# A nanobody on the strands of an N-acetyltransferase

The surface we are looking at is a stretch of β-strands and their connecting loops on an N-acetyltransferase from an Acholeplasmataceae bacterium. The binder covering it is a nanobody of 118 residues. Nothing here was made or tested at the bench: every structure and every effect on binding is a prediction.

Target sequence: MIKIQHQMISYELDEKVVGFITFPLIKDGVVNINQTFTHTSHRGKGIAKELMDALYIHLKENNLKAVLNCSYAVKYFERYEEKKDVLA

Starting nanobody: QVQLQESGGGLVQAGGSLRLSCAASAAMSSIFQIGWYRQAPGKERAAAAAAFINGNISAADSVKGRFTISRDNAKNTVYLQMNSLKPEDTAVYYCAALYKSYGYTRYWGQGTQVTVSS

Computed backbone of the complex, before any changes:
């Protein structure tokens, strides 16, 4: 189950967080996508992409812009250039 | 197994203040995120405020500027200072901690009732 709480989007299985992306607010309307994690038991299952896809929607729905400070996020937006409308 | 104990809830008049405490049985240095969630009658549990290990603070828009989260690492305790309380802040408040050293497992407290009378 994907949850967005406390400037963190997480893939949760009961109490275990098996993947997350953090996006702390750095100024009005701008977040910093600065950390990703995928638990070793769940790597290669597309969890990081699922989290970024959901985060993109969250940013659009809340009129937020993002700067990127993690390698996965940089690669994601390089691959999905049409989604750069949320980049600051 | 990590245990969290909330305290400091109670009845308060609108405009008043309360300070909630959450004592953790494991070291605060092992916590990636610790924060407060609340569940009002008939509603889903929602995020209120959280602190991350790197010092970042999160607060929901509904409590921003009124609630302040802080930590006392020596006492393994996190606090929620709630000011300018409104009747809509009435809820059960839960402390939850995400522990890095336990493979990013989240532990929950039992909750403390906060009731704000008009």
């Amino acid at each position: 189950m994907i949850k967005i709480q406390h400037q963190m989007i997480s893939y949760e299985l009961d109490e275990k967080v098996v993947g997350f992306i953090t996006f702390p607010l750095i100024k009005d309307g701008v977040v910093n996508i600065n950390q990703t994690f995928t638990h070793t038991s769940h790597r290669g299952k597309g969890i990081a992409k699922e989290l970024m896809d959901a985060l993109y929607i969250h940013l659009k729905e809340n009129n937020l812009k993002a700067v990127l400070n993690c390698s996965y996020a940089v690669k994601y937006f390089e691959r999905y250039e049409e989604k750069k409308d949320v980049l600051a | 197994q990590v245990q969290l104990q909330e305290s400091g809830g109670g009845l308060v008049q609108a405009g008043g203040s309360l300070r909630l405490s959450c004592a953790a049985s494991a070291a605060m240095s092992s916590i990636f995120q610790i924060g407060w969630y609340r569940q009002a009658p008939g509603k889903e549990r929602a995020a209120a405020a959280a602190a991350f290990i790197n010092g970042n603070i999160s607060a929901a828009d509904s409590v921003k500027g009124r609630f302040t989260i802080s930590r006392d690492n020596a006492k393994n305790t996190v606090y929620l200072q709630m000011n300018s309380l409104k009747p809509e802040d009435t809820a059960v408040y839960y402390c939850a901690a995400l522990y890095k050293s336990y493979g990013y497992t989240r532990y929950w407290g039992q909750g403390t009732q906060v009731t704000v009378s008009s």

Numbering runs sequentially along each chain, without an antibody scheme. At the start, nanobody residues from CDR1, CDR2 and the framework surrounded the target's His6. The nanobody's Phe32 lay across the neighbouring strands, while CDR3 made backbone hydrogen bonds with target Glu15 and Val17.

A script chose the substitutions, all in the nanobody. Each mutant was built from and compared with the best design so far, which I will call the template.

## 1. p.Ser101Gly + p.Gly103Phe

We began in CDR3, where Ser101 had no lasting contact and Gly103 only grazed target Lys16, Val17 and His39. The pair was predicted to be helpful, and this mutant became the template.

Gly101 stayed clear of the target, but Phe103 rested against its Lys16, Val18 and His39. The nanobody's Tyr102 also met that histidine, gaining a backbone hydrogen bond. The new ring probably covered surface that glycine had left bare, although extra flexibility at 101 may have contributed.

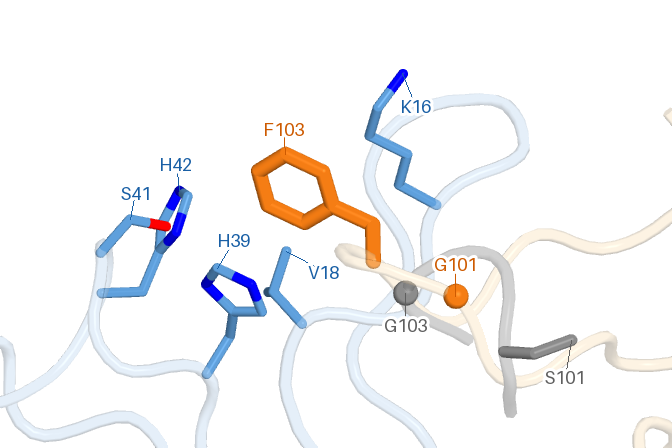
Positions 101 and 103 in p.Ser101Gly + p.Gly103Phe, with old side chains gray, new ones orange, and target Lys16, Val18, His39, Ser41 and His42 blue. Dashes in these pictures mark polar contacts in a single prediction; the text goes by what most predictions agree on, which may be fewer bonds.

## 2. p.Ala51Pro + p.Ser58Asn

In CDR2, Ala51 touched target His6, and Ser58 brushed His6, Gln7 and Pro24. Changing both was predicted to be harmful.

Pro51 kept its contact. Asn58 met target Gln7 and Pro24 and hydrogen-bonded to the Leu25 backbone, while nanobody Asp61 bonded to Gln7. However, nanobody Phe32 lost target Gln35, and Tyr37 lost target His6. The new bonds may not have paid for that disturbed packing.

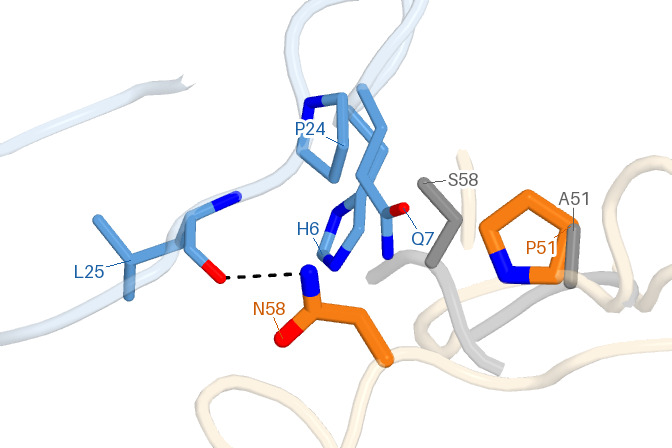
The p.Ala51Pro + p.Ser58Asn substitutions beside target His6, Gln7, Pro24 and Leu25.

## 3. p.Phe32His

Phe32, in CDR1, spanned target Met8, Phe20, Thr22 and Gln35. Histidine there was predicted to be very harmful.

It kept target Phe20 and hydrogen-bonded to Gln35, but let go of Met8 and Thr22. A smaller, polar ring apparently made a poor cover for this largely nonpolar patch.

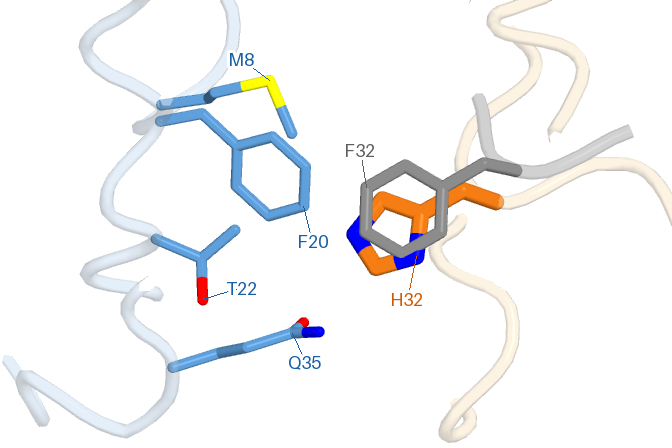
The p.Phe32His substitution with target Met8, Phe20, Thr22 and Gln35.

## 4. p.Tyr104Gln + p.Thr105His

In CDR3, Tyr104 paired its backbone with target Val17 and lay against Phe20 and Phe37, while Thr105 touched target Glu15. The prediction for this mutant was severely harmful.

No reliable binding arrangement emerged. Removing a ring from beside the target's phenylalanines is a plausible cause, but I cannot separate it from the change at 105.

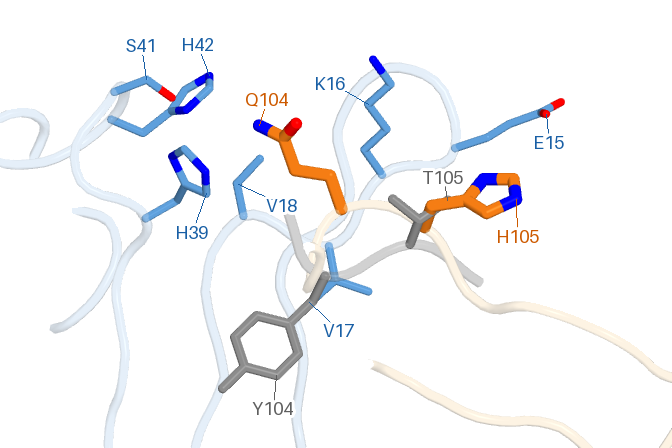
The p.Tyr104Gln + p.Thr105His substitutions with target Glu15 to Val18, His39, Ser41 and His42.

## 5. p.Phe103Trp

Here the ring resting on target Lys16, Val18 and His39 was enlarged. That was predicted to be harmful.

Trp103 retained those neighbours and reached target His42 as well, so the contacts do not explain the result. Its bulk may have been awkward for the loop.

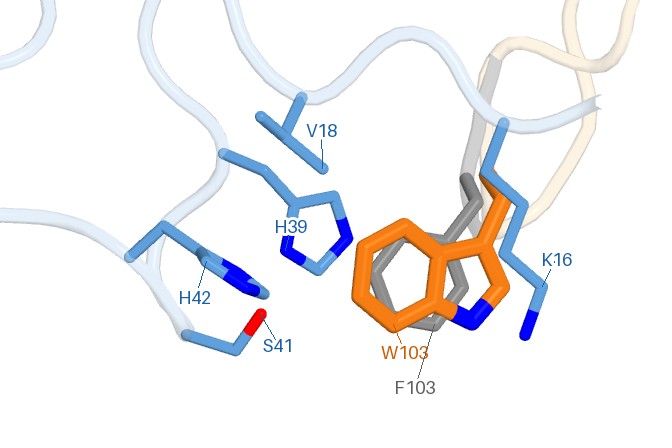
The p.Phe103Trp substitution near target Lys16, Val18, His39, Ser41 and His42.

## 6. p.Phe103Leu

The same phenylalanine, against target Lys16, Val18 and His39, next became an aliphatic residue. Leucine was also predicted to be harmful.

It held target Lys16 and His39 but missed Val18. Although nanobody Thr105 gained packing and a hydrogen bond with Lys16, a flat ring seemed to fit this surface better.

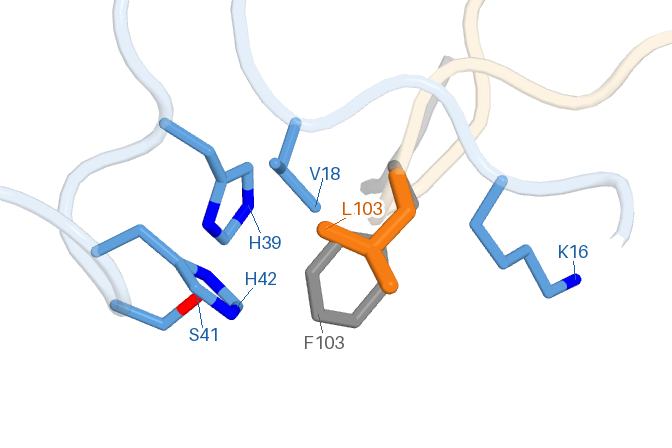
The p.Phe103Leu substitution among target Lys16, Val18, His39, Ser41 and His42.

## 7. p.Leu98Gly + p.Tyr102Val

Within CDR3, Leu98 touched target Met8 and Val17, and Tyr102 lay against target His39, bonding to it through the backbone. Shrinking both was predicted to be highly harmful.

The nanobody could no longer be placed with confidence. Either substitution could have removed needed packing, and glycine may also have loosened the loop.

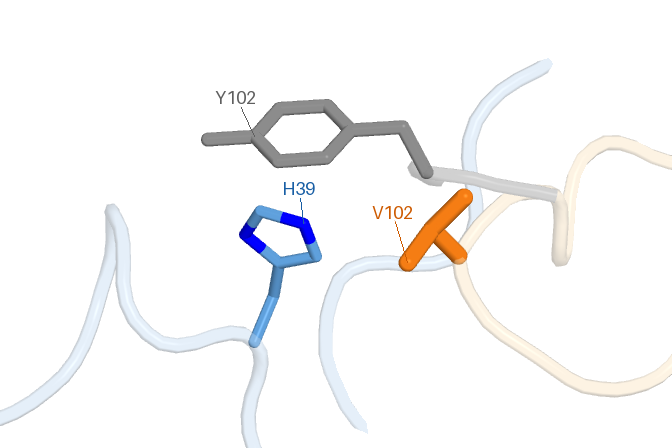
The p.Tyr102Val substitution near target His39, with the mutant laid onto the template's pose.

## 8. p.Gly101Arg

Gly101 had no persistent partner on the target. An arginine in its place was predicted to be harmful.

Arg101 found no partner either, so contacts offer no explanation. Perhaps the loop favoured a backbone shape that glycine adopts more easily.

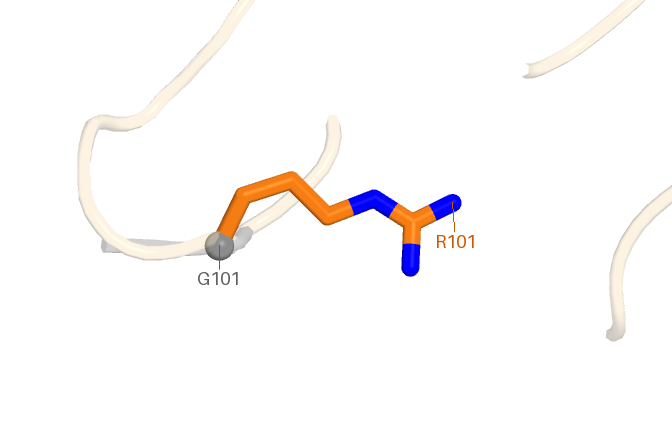
The p.Gly101Arg substitution, with no target residue near enough to draw.

## 9. p.Ala51Phe + p.Phe103Ile

Ala51 sat by target His6, and Phe103 by target Lys16, Val18 and His39. Together, these substitutions were predicted to be strongly harmful.

Phe51 made no stable contact, and Ile103, like leucine, missed target Val18. Packing was thus lost at both sites, and either loss could have mattered.

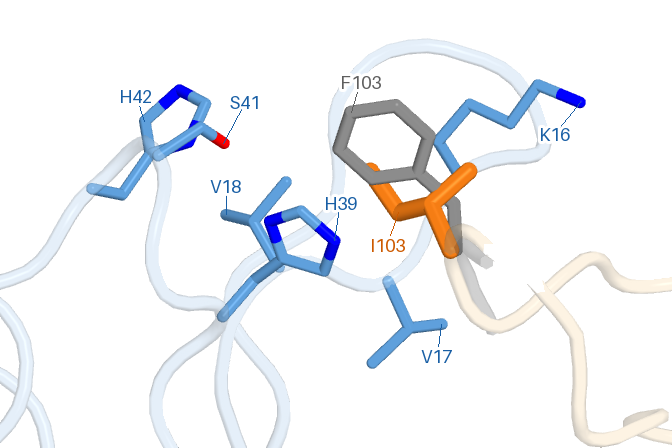
The p.Phe103Ile substitution with target Lys16, Val17, Val18, His39, Ser41 and His42.

## 10. p.Thr105Ser

Thr105 leaned against target Glu15, and serine differs from it only by a methyl group. Removing that group was predicted to be harmful.

Ser105 merely skimmed target Glu15 and Lys16. Threonine's branch probably supplied packing and favoured the extended backbone that CDR3 needed here.

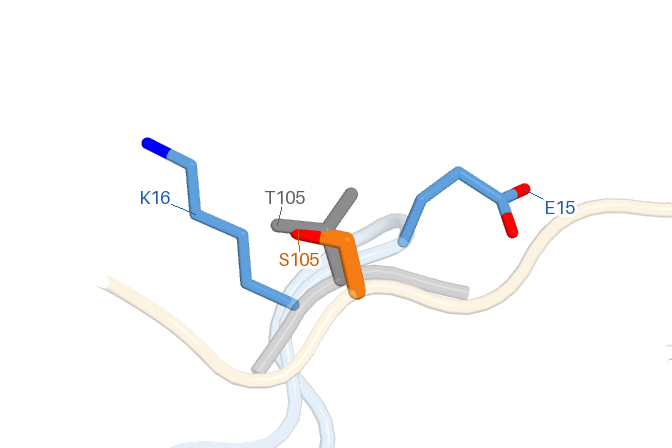
The p.Thr105Ser substitution beside target Glu15 and Lys16.

## 11. p.Ser58Ala + p.Phe103Gly

Ser58 lightly touched target His6, Gln7 and Pro24, while Phe103 covered target Lys16, Val18 and His39. This combination was predicted to be very harmful.

Its position on the target became uncertain. Given the earlier results at 103, I suspect the missing ring, though the alanine was not examined alone.

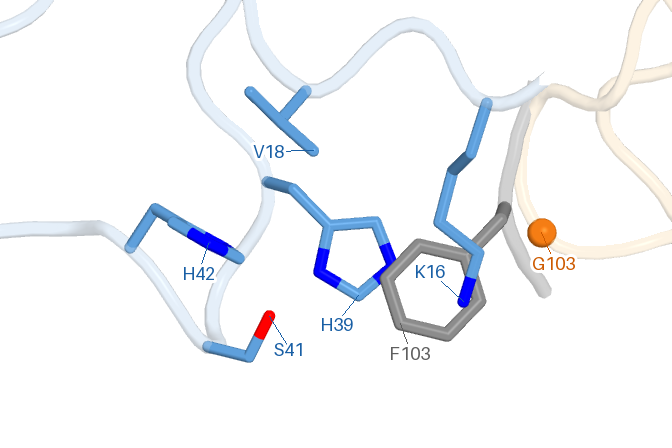
The p.Phe103Gly substitution with target Lys16, Val18, His39, Ser41 and His42.

## 12. p.Phe32Ile + p.Phe103Leu

Phe32 covered target Met8, Phe20, Thr22 and Gln35, and Phe103 covered target Lys16, Val18 and His39. Making both aliphatic was predicted to be severely harmful.

No dependable complex was modelled. Leu103 alone had cost less, which suggests that Ile32 added to the damage and that hydrophobicity was not enough at that position.

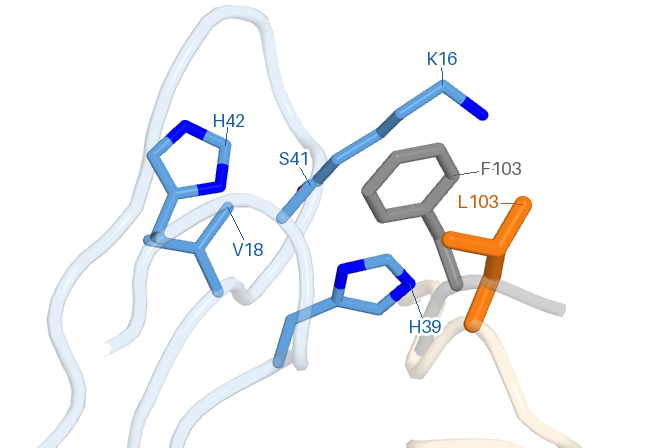
The p.Phe103Leu substitution near target Lys16, Val18, His39, Ser41 and His42.

## 13. p.Gln33Tyr + p.Thr105Met

Gln33, in CDR1, made glancing contact with target Gln5, His6 and Met8, and Thr105 touched target Glu15. The predicted effect was strongly harmful.

The nanobody had no trustworthy placement. Tyrosine might have crowded the space around target His6, or methionine might have unsettled the CDR3 strand.

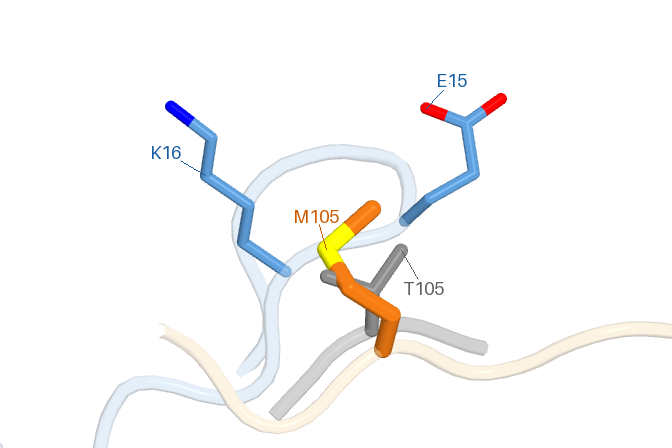
The p.Thr105Met substitution beside target Glu15 and Lys16.

## 14. p.Phe32Leu + p.Tyr104Phe

Both old rings touched target Phe20. Phe32 also reached target Met8, Thr22 and Gln35, while Tyr104 met Phe37 and bonded to the Val17 backbone. Conservative as they looked, the substitutions were predicted to be highly harmful.

Again, no convincing arrangement appeared. Losing phenylalanine at 32 fitted the earlier pattern, but the tyrosine hydroxyl may have mattered too.

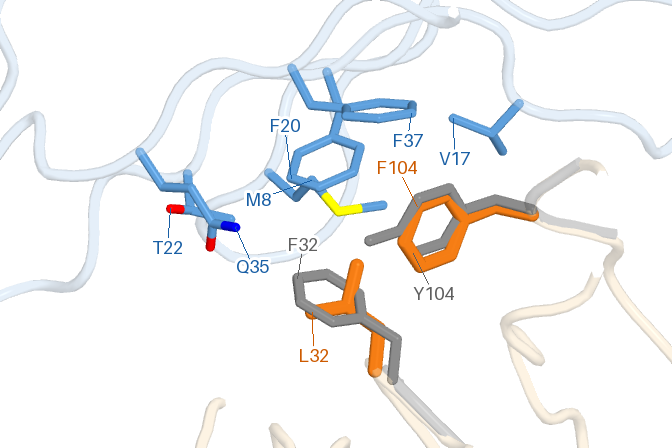
The p.Phe32Leu + p.Tyr104Phe substitutions with target Met8, Val17, Phe20, Thr22, Gln35 and Phe37.

## 15. p.Asn54Asp + p.Ser58Ala

In CDR2, Asn54 had no regular contact, and Ser58 brushed target His6, Gln7 and Pro24. This pair was predicted to be helpful, and it was carried forward in the template.

Asp54 just reached target Asn34, Ala58 settled against target His6 and Gln7, and nanobody Phe52 gained target Thr22. Dropping a hydroxyl may have allowed a closer fit, though the aspartate could share the credit. The result also pointed to Gly103 as the problem in mutant 11.

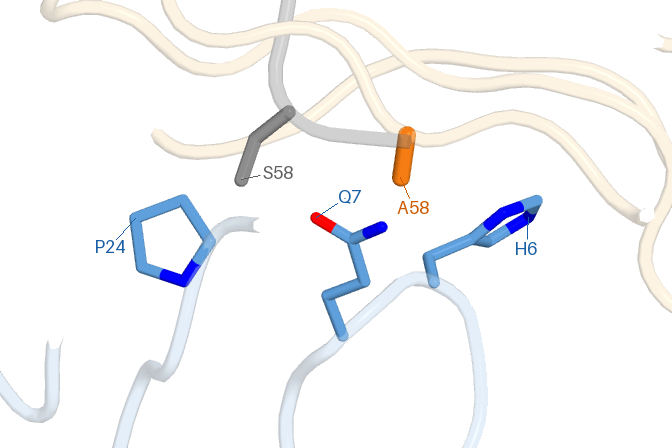
The p.Ser58Ala substitution beside target His6, Gln7 and Pro24.

## 16. p.Arg106Tyr

Arg106, in CDR3, formed a salt bridge with target Glu12 and a backbone hydrogen bond with Glu15. Tyrosine was predicted to be helpful here, and it joined the template.

The backbone bond survived, and the ring lay against target Glu12 and Val17. Elsewhere, nanobody Tyr37 gained a hydrogen bond to target His6, while Phe32 lost target Met8 and Phe52 lost target Thr22. Salt bridges often yield little when they compete with water, so covering the strand with a ring may have been worth more.

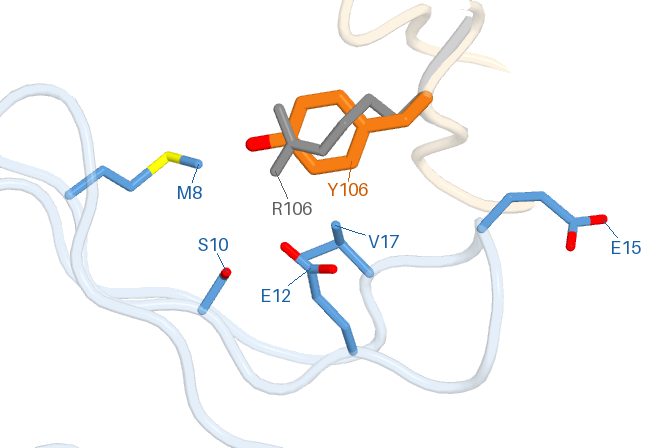
The p.Arg106Tyr substitution with target Met8, Ser10, Glu12, Glu15 and Val17.

## 17. p.Ile57Leu + p.Phe103Trp

Ile57, in CDR2, grazed target Gln7, and Phe103 still rested on target Lys16, Val18 and His39. The mutant's predicted effect was harmful.

Leu57 remained just as peripheral, and Trp103 again added target His42. The contacts gave no clear reason, but the outcome matched that of tryptophan alone.

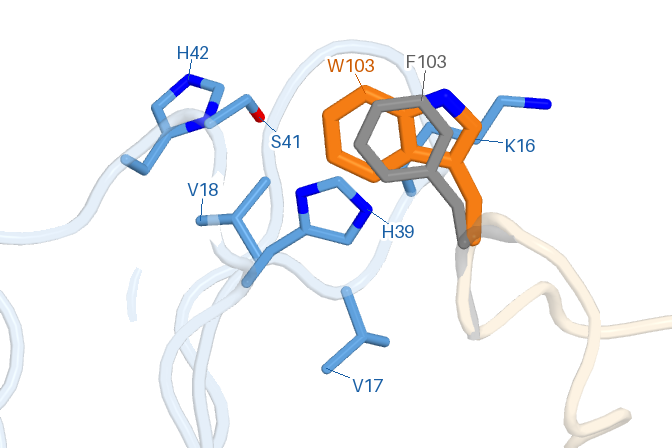
The p.Phe103Trp substitution with target Lys16, Val17, Val18, His39, Ser41 and His42.

## 18. p.Gln33Leu + p.Asp54Gly

Gln33 now lay against target His6, and Asp54 skimmed target Asn34. Replacing the two was predicted to be very harmful.

Leu33 traded target His6 for Met8, and Gly54 had no lasting contact. Target His6 gained backbone hydrogen bonds from nanobody Trp36 and Ala49 and contact with Ala51, but lost the Tyr37 bond and its contact with Ala50. Nanobody Phe52 also left target Met8. The histidine seemed to have been reseated less favourably.

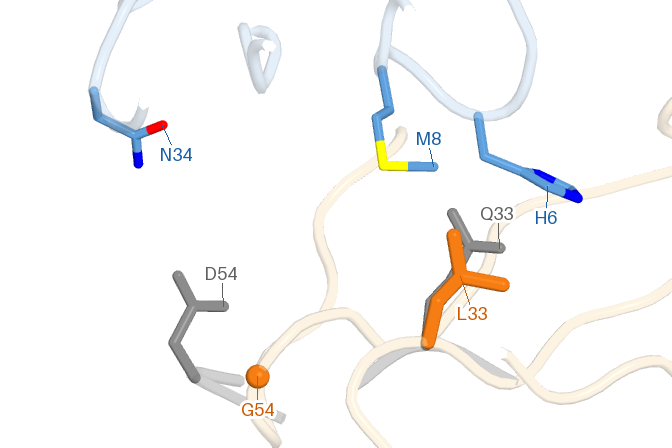
The p.Gln33Leu + p.Asp54Gly substitutions with target His6, Met8 and Asn34.

## 19. p.Gln33Leu + p.Ile57Thr

Gln33 touched target His6, and Ile57 only brushed target Gln7. These substitutions were predicted to be harmful.

Leu33 met both His6 and Met8 on the target, but nanobody Leu98 lost Met8, and Thr57 stayed marginal. The two leucines may have competed for the methionine. The smaller penalty than in mutant 18 hinted that Gly54 had contributed there.

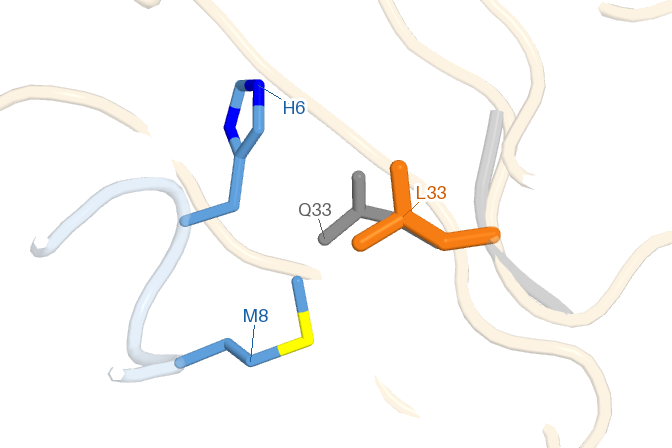
The p.Gln33Leu substitution beside target His6 and Met8.

## What this surface asks of a binder

The best design was mutant 16, carrying p.Asn54Asp + p.Ser58Ala + p.Ser101Gly + p.Gly103Phe + p.Arg106Tyr. It was predicted to bind far better than the starting nanobody, with a confidently modelled interface.

Final nanobody: QVQLQESGGGLVQAGGSLRLSCAASAAMSSIFQIGWYRQAPGKERAAAAAAFIDGNIAAADSVKGRFTISRDNAKNTVYLQMNSLKPEDTAVYYCAALYKGYFYTYYWGQGTQVTVSS

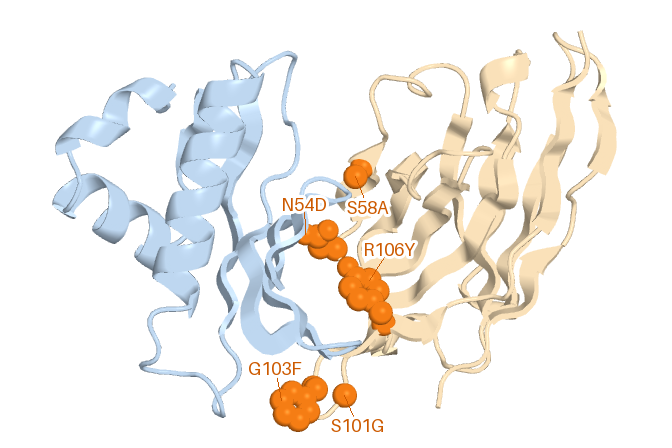
The final complex, with the target pale blue, the nanobody pale orange, and side chains that differ from the start as orange spheres.

So what did the predictions favour? They favoured a CDR3 that paired its backbone with target Glu15 and Val17 and laid aromatic rings over the surrounding surface. Phe103 covered target Lys16, Val18 and His39, and both larger and aliphatic replacements fared worse. Tyr106 against target Glu12 and Val17 was preferred to a salt bridge, with branched Thr105 beside it and flexible Gly101 earlier in the loop. Leu98, Tyr102 and Tyr104 also looked worth keeping, although each was changed only as part of a pair.

In CDR1, the predictions favoured Phe32 over target Phe20, Thr22 and Gln35. Around target His6, they favoured keeping the nanobody's Gln33, Tyr37 and Phe52, with small alanines at 47, 50, 51 and 58, though none of these was probed alone. Asp54 arrived with Ala58, so its own value remained uncertain.

The changes to avoid were those that removed the rings at 32 and 103, trimmed Thr105, or disturbed the fit around target His6. An extra hydrogen bond seldom made up for lost packing in these predictions.